# Designing a nanobody against a Vibrio DUF4144 protein

The target, a DUF4144 family protein from Vibrio: MKTINKIIWPAVIHLSGDDELISVADEDALTPLLDWRYTEQDRLMDADGRCFVLTPELGFANHSISVNEASELVQKHTFNEGQVCVTKIFFNTIKDAWRAI

The starting nanobody, numbered sequentially along its chain: QVKLEESGGGSVQTGGSLRLTCAASGRTFSIKIMGWFRQAPGKEREFVSGIVPKSGRTGYADSVKGRFTISRDNAKNTVDLQMNSLKPEDTAIYYCAAKRSLSLRMPVETMDYWGQGTQVTVSS

A model of the two together, with the target as the first chain:
Amino acid sequence: MKTINKIIWPAVIHLSGDDELISVADEDALTPLLDWRYTEQDRLMDADGRCFVLTPELGFANHSISVNEASELVQKHTFNEGQVCVTKIFFNTIKDAWRAI
Amino acid sequence: QVKLEESGGGSVQTGGSLRLTCAASGRTFSIKIMGWFRQAPGKEREFVSGIVPKSGRTGYADSVKGRFTISRDNAKNTVDLQMNSLKPEDTAIYYCAAKRSLSLRMPVETMDYWGQGTQVTVSS
């Protein structure tokens, strides 16, 4: 079984312990980011919500997030950027959530 | 708002080591990424290494992997670059840089703050 899966774009990177998300528009944007050292809890999350471990092989983490979880992550990201008045954020799709980053 | 000051540059023979330090002052809480770039004569400024100070995540250019180590001291607001096994091609002006965005892409134009640079010379 290959550990690398076809990623559906756009994606985001979530660094464990940090509320700020990192937008990744496509494979070209990802490639230089794989030169960084990540923890085992860091995740790349694609447009279908599939979670991948940030190793050169981009192994599937056997976990997918829901649109509600993606919306919550975007909400936390928005608060981390210092927004003074942020209403509750909801998205219809994970792809739309990631496009808001 | 943010001032970056480099120190530790100098001359060394091939195979030698140097340790660079970048001290940040001012509104340092806004800094999401710090790093080192270098510029050799006649060449464009290039990424060397970066660190996310909050979490300690690090990145390296291929040309320095295994030889250089970036580290931080959040109490002192400093970032160090330990350079081992130096080669003549490592000769350059090394610049400390910082940015307010957690984008791990490190093109020169994305950096918000720059130090003045410190010369590193590696003789053969």
């Amino acid at each position: 079984m290959k550990t690398i899966n076809k990623i559906i774009w756009p994606a985001v990177i979530h660094l464990s312990g940090d509320d700020e998300l990192i937008s990744v528009a496509d494979e070209d944007a990802l490639t230089p980011l794989l030169d960084w050292r990540y923890t085992e809890q860091d995740r790349l999350m694609d447009a279908d919500g599939r979670c991948f471990v940030l190793t050169p092989e981009l192994g599937f983490a056997n976990h997918s997030i829901s649109v509600n979880e993606a919306s919550e992550l975007v909400q936390k990201h928005t608060f981390n950027e210092g927004q003074v008045c942020v209403t509750k954020i909801f998205f219809n799709t994970i792809k739309d959530a990631w496009r808001a980053i | 708002q943010v001032k970056l000051e480099e120190s530790g540059g100098g001359s060394v023979q091939t195979g030698g080591s140097l340790r660079l330090t970048c001290a940040a002052s001012g509104r340092t809480f806004s800094i999401k990424i710090m790093g080192w770039f270098r510029q050799a004569p006649g060449k464009e400024r290039e990424f060397v290494s970066g660190i996310v100070p909050k979490s300690g995540r690090t990145g390296y250019a291929d040309s320095v992997k295994g030889r250089f180590t970036i580290s931080r001291d959040n109490a002192k607001n400093t970032v160090d670059l330990q350079m081992n096994s130096l080669k003549p091609e490592d000769t350059a002006i090394y610049y400390c840089a910082a940015k307010r965005s957690l984008s791990l892409r490190m093109p020169v134009e994305t950096m918000d703050y720059w130090g003045q640079g410190t010369q590193v010379t590696v003789s053969s």

All structures and binding effects described here are computed, not measured.

## CDR1 and the CDR2 backbone

The predicted effect of F29S on binding is null. Neither phenylalanine nor serine at this CDR1 position keeps a steady contact with the target, so the starting nanobody remains the working design.

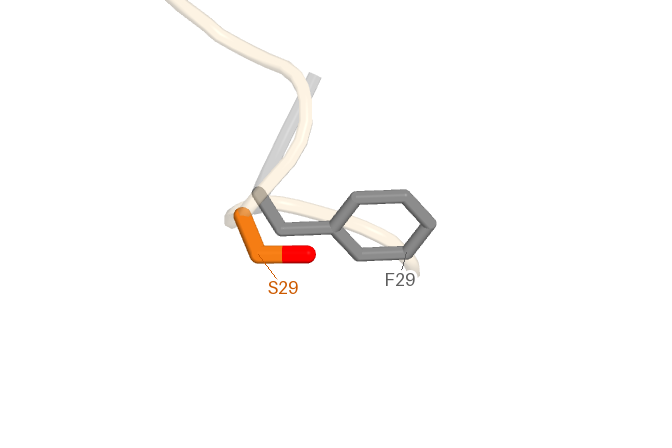
F29S, with no target residue near enough to draw; close-ups show old side chains in gray, new ones in orange and target residues in blue. Dashes in these pictures mark polar contacts in a single prediction; the text counts only contacts that most of the models share.

Next is T58W. Predicted verdict: neutral. This CDR2 residue hydrogen-bonds to target R37, backbone to backbone. Tryptophan keeps that bond and adds packing against R37 to no evident benefit, suggesting that the main chain matters most here. T58 stays.

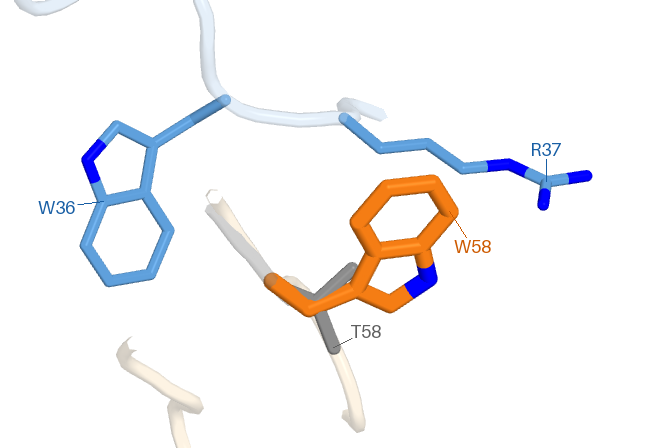
T58W beside target W36 and R37.

## The surface around target W36 and I22

The expected outcome of L104N for target engagement is a loss. In CDR3, L104 nestles against target I22, L33, W36 and Y38, and makes a backbone hydrogen bond to W36. The variant cannot be placed reliably, probably because a small polar amide suits these greasy neighbors poorly.

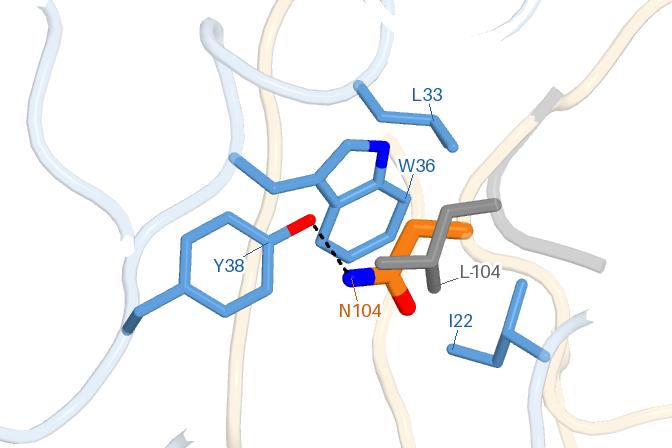
L104N among target I22, L33, W36 and Y38.

R57K has an unfavorable predicted effect on binding. From CDR2, R57 rests on target L15, hydrogen-bonds to the S16 backbone and forms a salt bridge with D42. Lysine keeps the charge, yet its binding mode is uncertain. Arginine's broad, branched tip may be better at serving several partners at once.

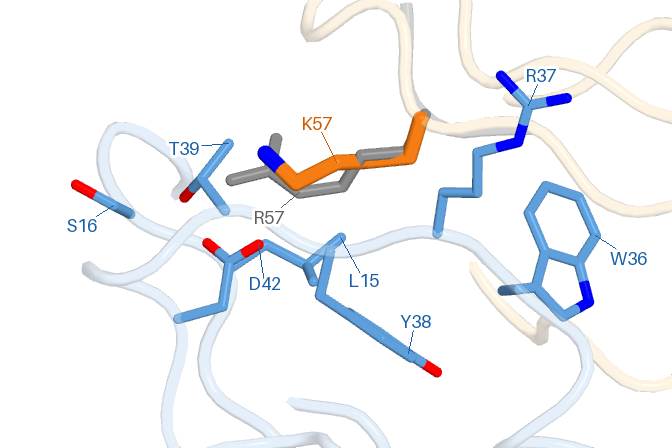
R57K with target L15, S16, W36, R37, Y38, T39 and D42.

Now take T58I+L102T+L104F. Predicted verdict: a large loss, with no dependable pose. In CDR3, L102 normally lies against target L15, E20 and I22, with a backbone hydrogen bond to E20. Shortening it while enlarging L104 could spoil the fit, but the three edits cannot be judged separately.

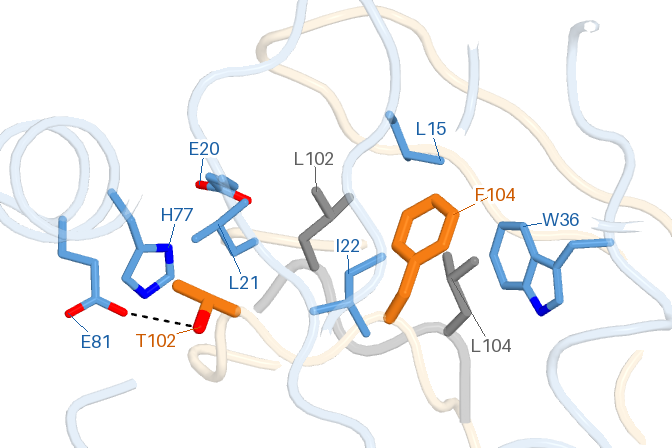
L104F and L102T with target L15, E20, L21, I22, W36, H77 and E81.

The expected outcome of P107T is an improvement in binding, and this variant becomes the working design. Neither residue at this CDR3 position touches the target steadily, so contacts do not explain the gain. Removing proline's rigid ring might let the loop settle differently.

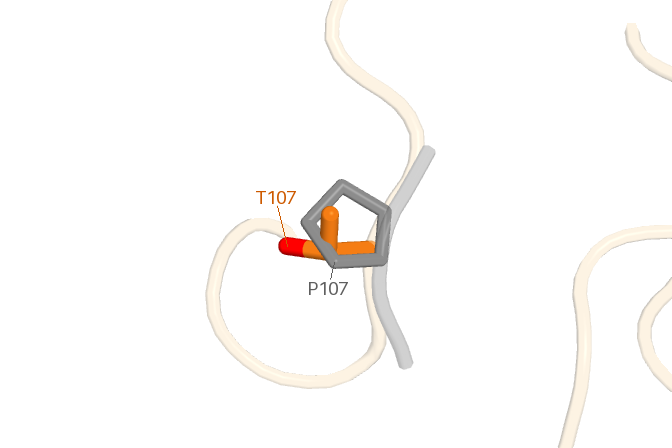
P107T, with no target residue near enough to draw.

The predicted effect of L104Q on binding is strongly unfavorable. In the working design, L104 sits against target I22, W36 and Y38, whereas the glutamine variant finds no convincing placement. Both amides fail despite their different lengths, which points to polarity as a problem.

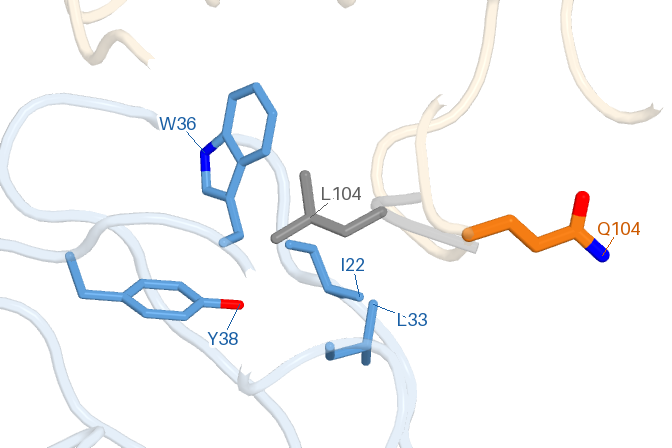
L104Q among target I22, L33, W36 and Y38.

Consider V52F+G59V+S101Y. Predicted verdict: a large loss. In CDR2, V52 leans on target W36 and G59 grazes D35 and W36, while S101 in CDR3 hydrogen-bonds to target E20. All three grow and the pose becomes unreliable. Crowding is plausible, though no single edit can be blamed.

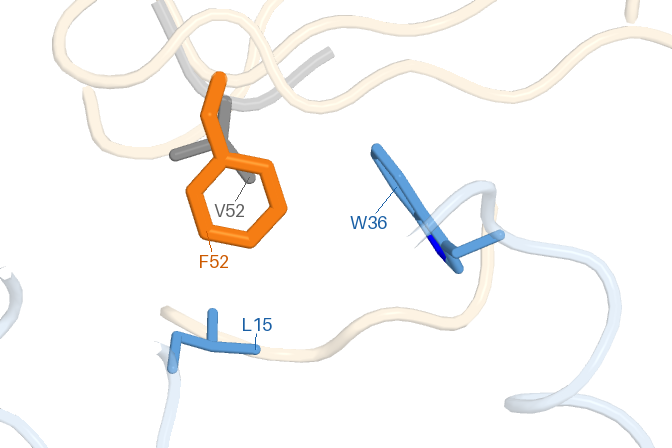
V52F beside target L15 and W36.

The expected outcome of L102P for engagement is a loss. L102 currently covers target L15, D18, E20 and I22. Proline retains only the E20 packing and drops the backbone hydrogen bond, as one would expect of a residue lacking an amide hydrogen. Binder K65 also loses its salt bridge to target D35. New contacts from binder I33, R57 and Y60 to the target's D35–R37 stretch evidently do not compensate.

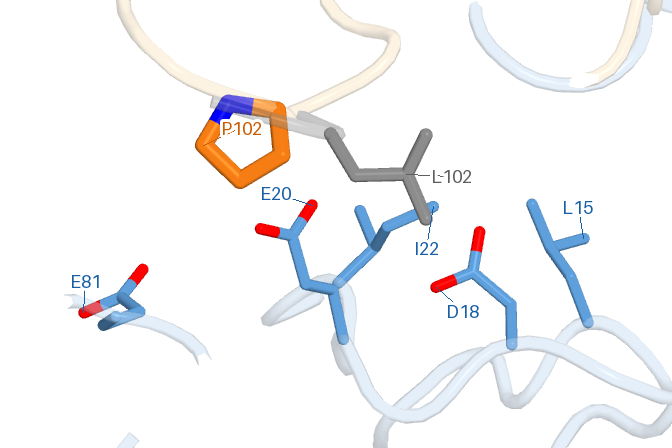
L102P with target L15, D18, E20, I22 and E81.

I51L+R57K+G59A has an unfavorable predicted effect on binding. Position 51 only brushes target W36 either way, and A59 now packs against it. K57 touches target L15 and W36 and keeps the D42 salt bridge, but lacks arginine's bond to S16. Target D35 loses both its salt bridge with binder K65 and its like-charge neighbor, binder D62. The lysine is a suspect, given its earlier result alone.

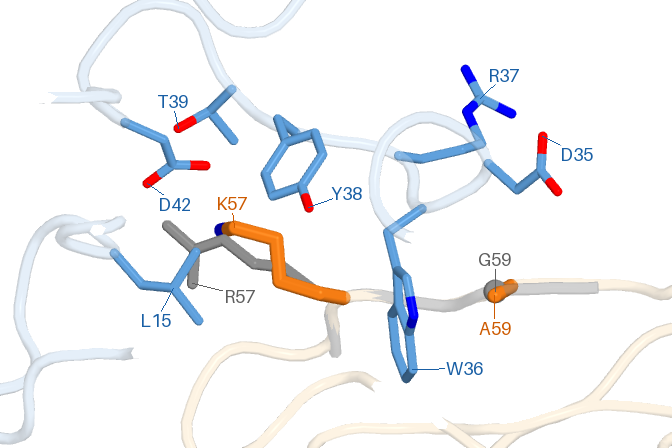
R57K and G59A with target L15, D35, W36, R37, Y38, T39 and D42.

Next comes L104M. Predicted verdict: a loss. Methionine still reaches target I22, W36 and Y38, but the backbone hydrogen bond to W36 disappears. Being nonpolar seems insufficient: leucine's branched shape may also hold the main chain where it can make that bond.

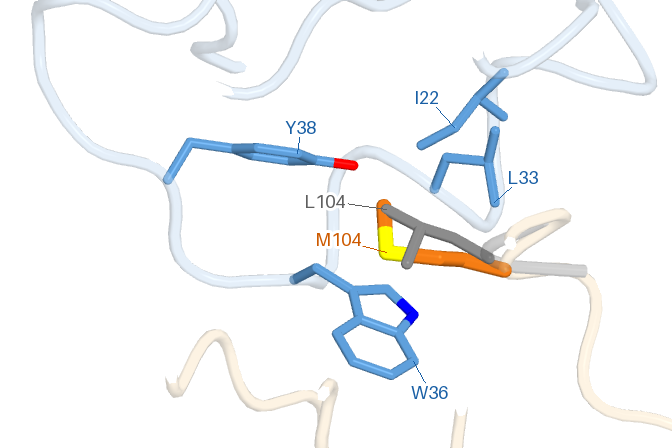
L104M among target I22, L33, W36 and Y38.

## Target E20 and the neighboring loops

The expected outcome of K32Y+S101Y+L102A is a large loss of binding. All three original residues engage target E20: K32 in CDR1 by a salt bridge, S101 by a hydrogen bond, and L102 by packing and a backbone bond. The variant has no trustworthy pose, perhaps because the acid's partners are all disturbed together.

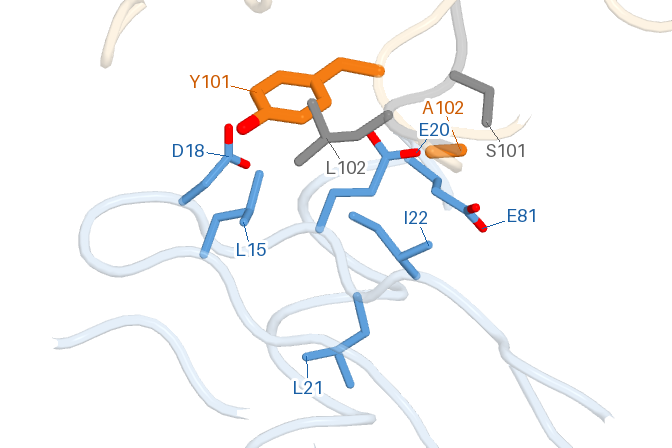
L102A and S101Y, laid onto the earlier design's pose, with target L15, D18, E20, L21, I22 and E81.

The predicted effect of V52Q+G59Y+L102R on binding is strongly unfavorable, and the docking is uncertain. Polar side chains replace the nonpolar ones that meet target W36, L15 and I22, while a ring replaces glycine beside W36. Any of these could be responsible.

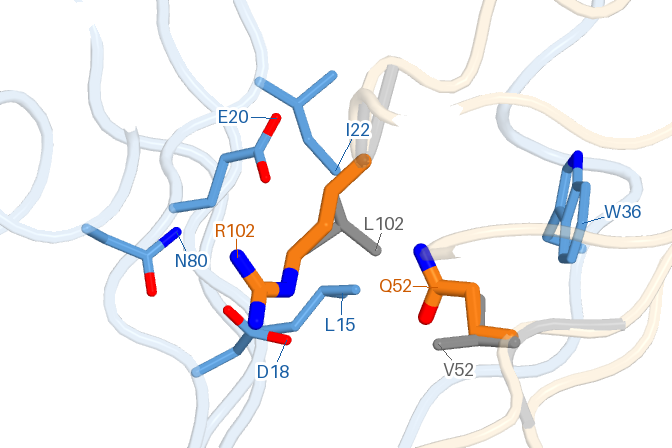
L102R and V52Q, laid onto the earlier design's pose, with target L15, D18, E20, I22, W36 and N80.

Now take K32Y+R100N+R105E. Predicted verdict: a large loss, again without a reliable placement. In CDR3, R100 has no steady target contact and R105 only skims target L33. Removing K32's salt bridge to target E20 may contribute, as may trading three positive charges for a negative one near an acidic surface.

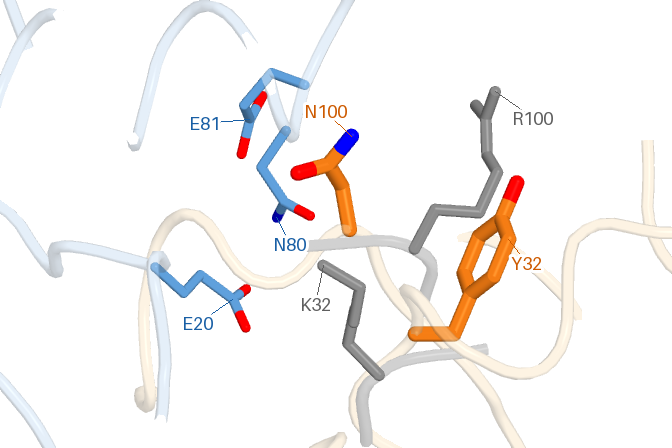
K32Y and R100N with target E20, N80 and E81.

The expected outcome of R57M+L102F+L104F for engagement is a large loss, with no credible pose. Methionine cannot reproduce R57's polar bonds to target S16 and D42, and the rings may fit poorly where the leucines meet target I22. Their individual costs are unresolved.

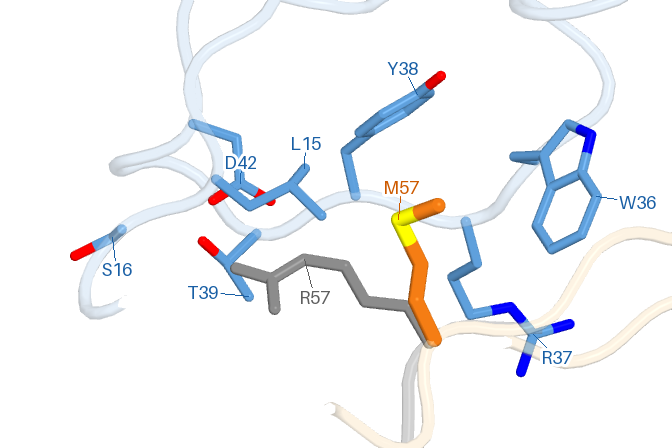
R57M with target L15, S16, W36, R37, Y38, T39 and D42.

## The rim around target L33 and D35

R105Y has a favorable predicted effect on binding and joins the working design. Where arginine hardly reaches target L33, tyrosine lies against A29, P32 and L33 and hydrogen-bonds to the backbones of S23 and A29. Binder Y60 gains a backbone bond to target D35, while L102 loses its packing on target I22. A ring tipped with a hydroxyl plausibly suits this mix of nonpolar surface and exposed backbone.

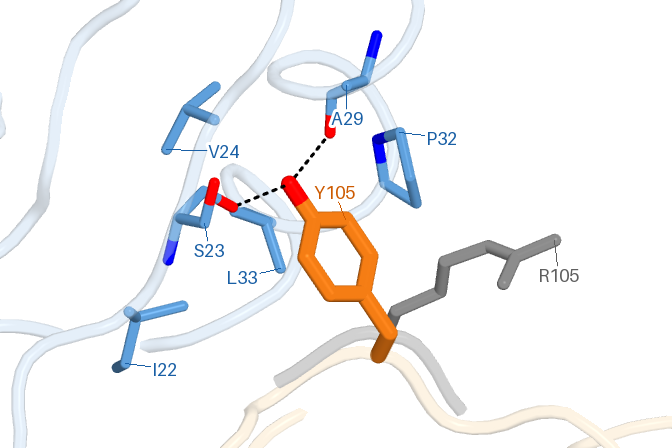
R105Y with target I22, S23, V24, A29, P32 and L33.

Consider F29S+S103D+Y105I. Predicted verdict: a gain, making this the working design. S29 remains out of contact, and CDR3 position 103 goes from grazing target E20 and I22 to grazing I22 and L33. I105 only brushes L33, so the tyrosine's contacts are evidently dispensable here.

Elsewhere, binder K54 meets target D18, R57 hydrogen-bonds to target T39, and L102 regains target I22. The bonds from binder Y60 and S101 to target D35 and E20, respectively, vanish, as does the like-charge pairing of binder D62 with D35. The gain may reflect this resettling. F29S was neutral alone earlier, but no single edit can take the credit.

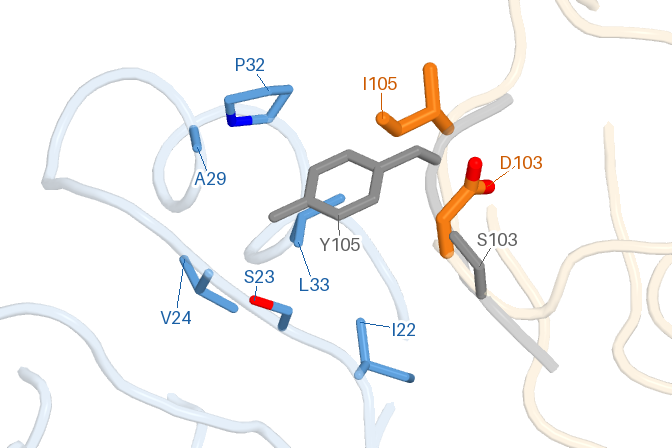
Y105I and S103D with target I22, S23, V24, A29, P32 and L33.

The expected outcome of G59T is an improvement in binding, and the edit is carried forward. Glycine scarcely meets target D35 and W36. Threonine hydrogen-bonds to the D35 backbone and packs on W36, which binder R57 now also touches. Its hydroxyl and methyl seem to supply both kinds of contact in little space.

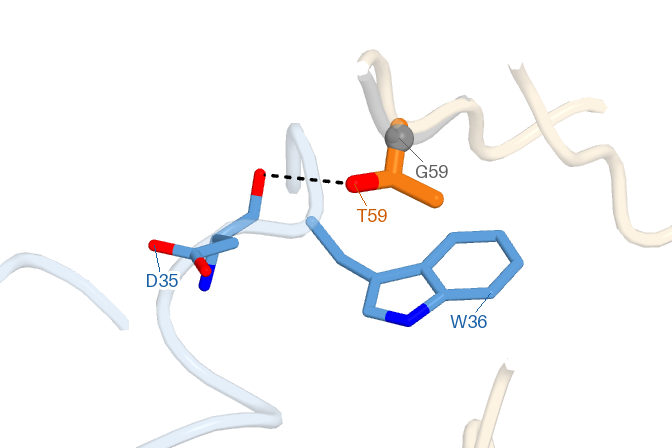
G59T beside target D35 and W36.

The predicted effect of T59F on binding is strongly unfavorable, so threonine stays. The variant cannot be positioned with confidence. Phenylalanine has no hydroxyl to offer the target's D35 backbone, and its ring probably crowds W36.

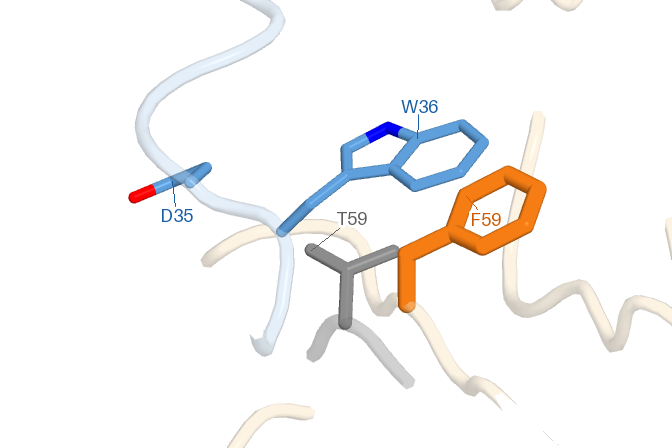
T59F beside target D35 and W36.

## The whole interface

The best design carries F29S+G59T+S103D+R105I+P107T. It is predicted to bind far better than the starting nanobody, with a confidently modelled interface.

Its sequence: QVKLEESGGGSVQTGGSLRLTCAASGRTSSIKIMGWFRQAPGKEREFVSGIVPKSGRTTYADSVKGRFTISRDNAKNTVDLQMNSLKPEDTAIYYCAAKRSLDLIMTVETMDYWGQGTQVTVSS

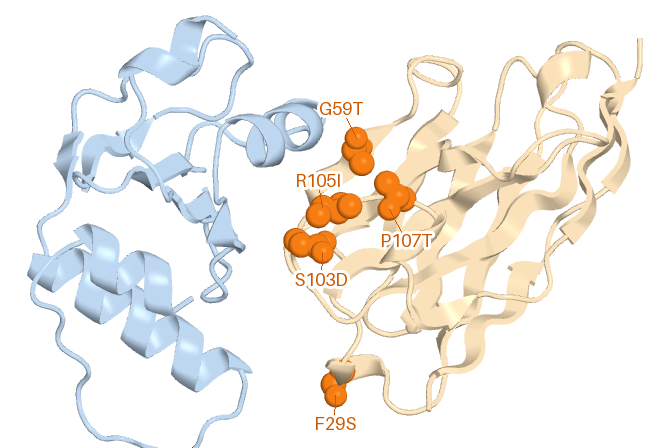
The final complex, with the target in pale blue, the binder in pale orange and side chains that differ from the start as orange spheres.

The predictions favor a binder that surrounds target W36, here with V52, R57, T59, L104 and M106, and covers target I22 with L102 and L104. Leucine is preferred at 104 over both amides and methionine, and at 102 over proline. Position 59 favors threonine, small and able to hydrogen-bond, while position 58 contributes mainly through its backbone.

Around this core, the models pair positive side chains with the target's acids: K32 with E20, K54 with D18, and R57 with D42. Arginine outperforms lysine at 57, where it also bonds to target S16 and T39. Binder position 105 is more permissive, and threonine is favored over proline at 107 despite making no steady contact.

The predictions argue against polar amides at 104, proline at 102, a bulky ring at 59, and replacing several core or salt-bridging residues at once.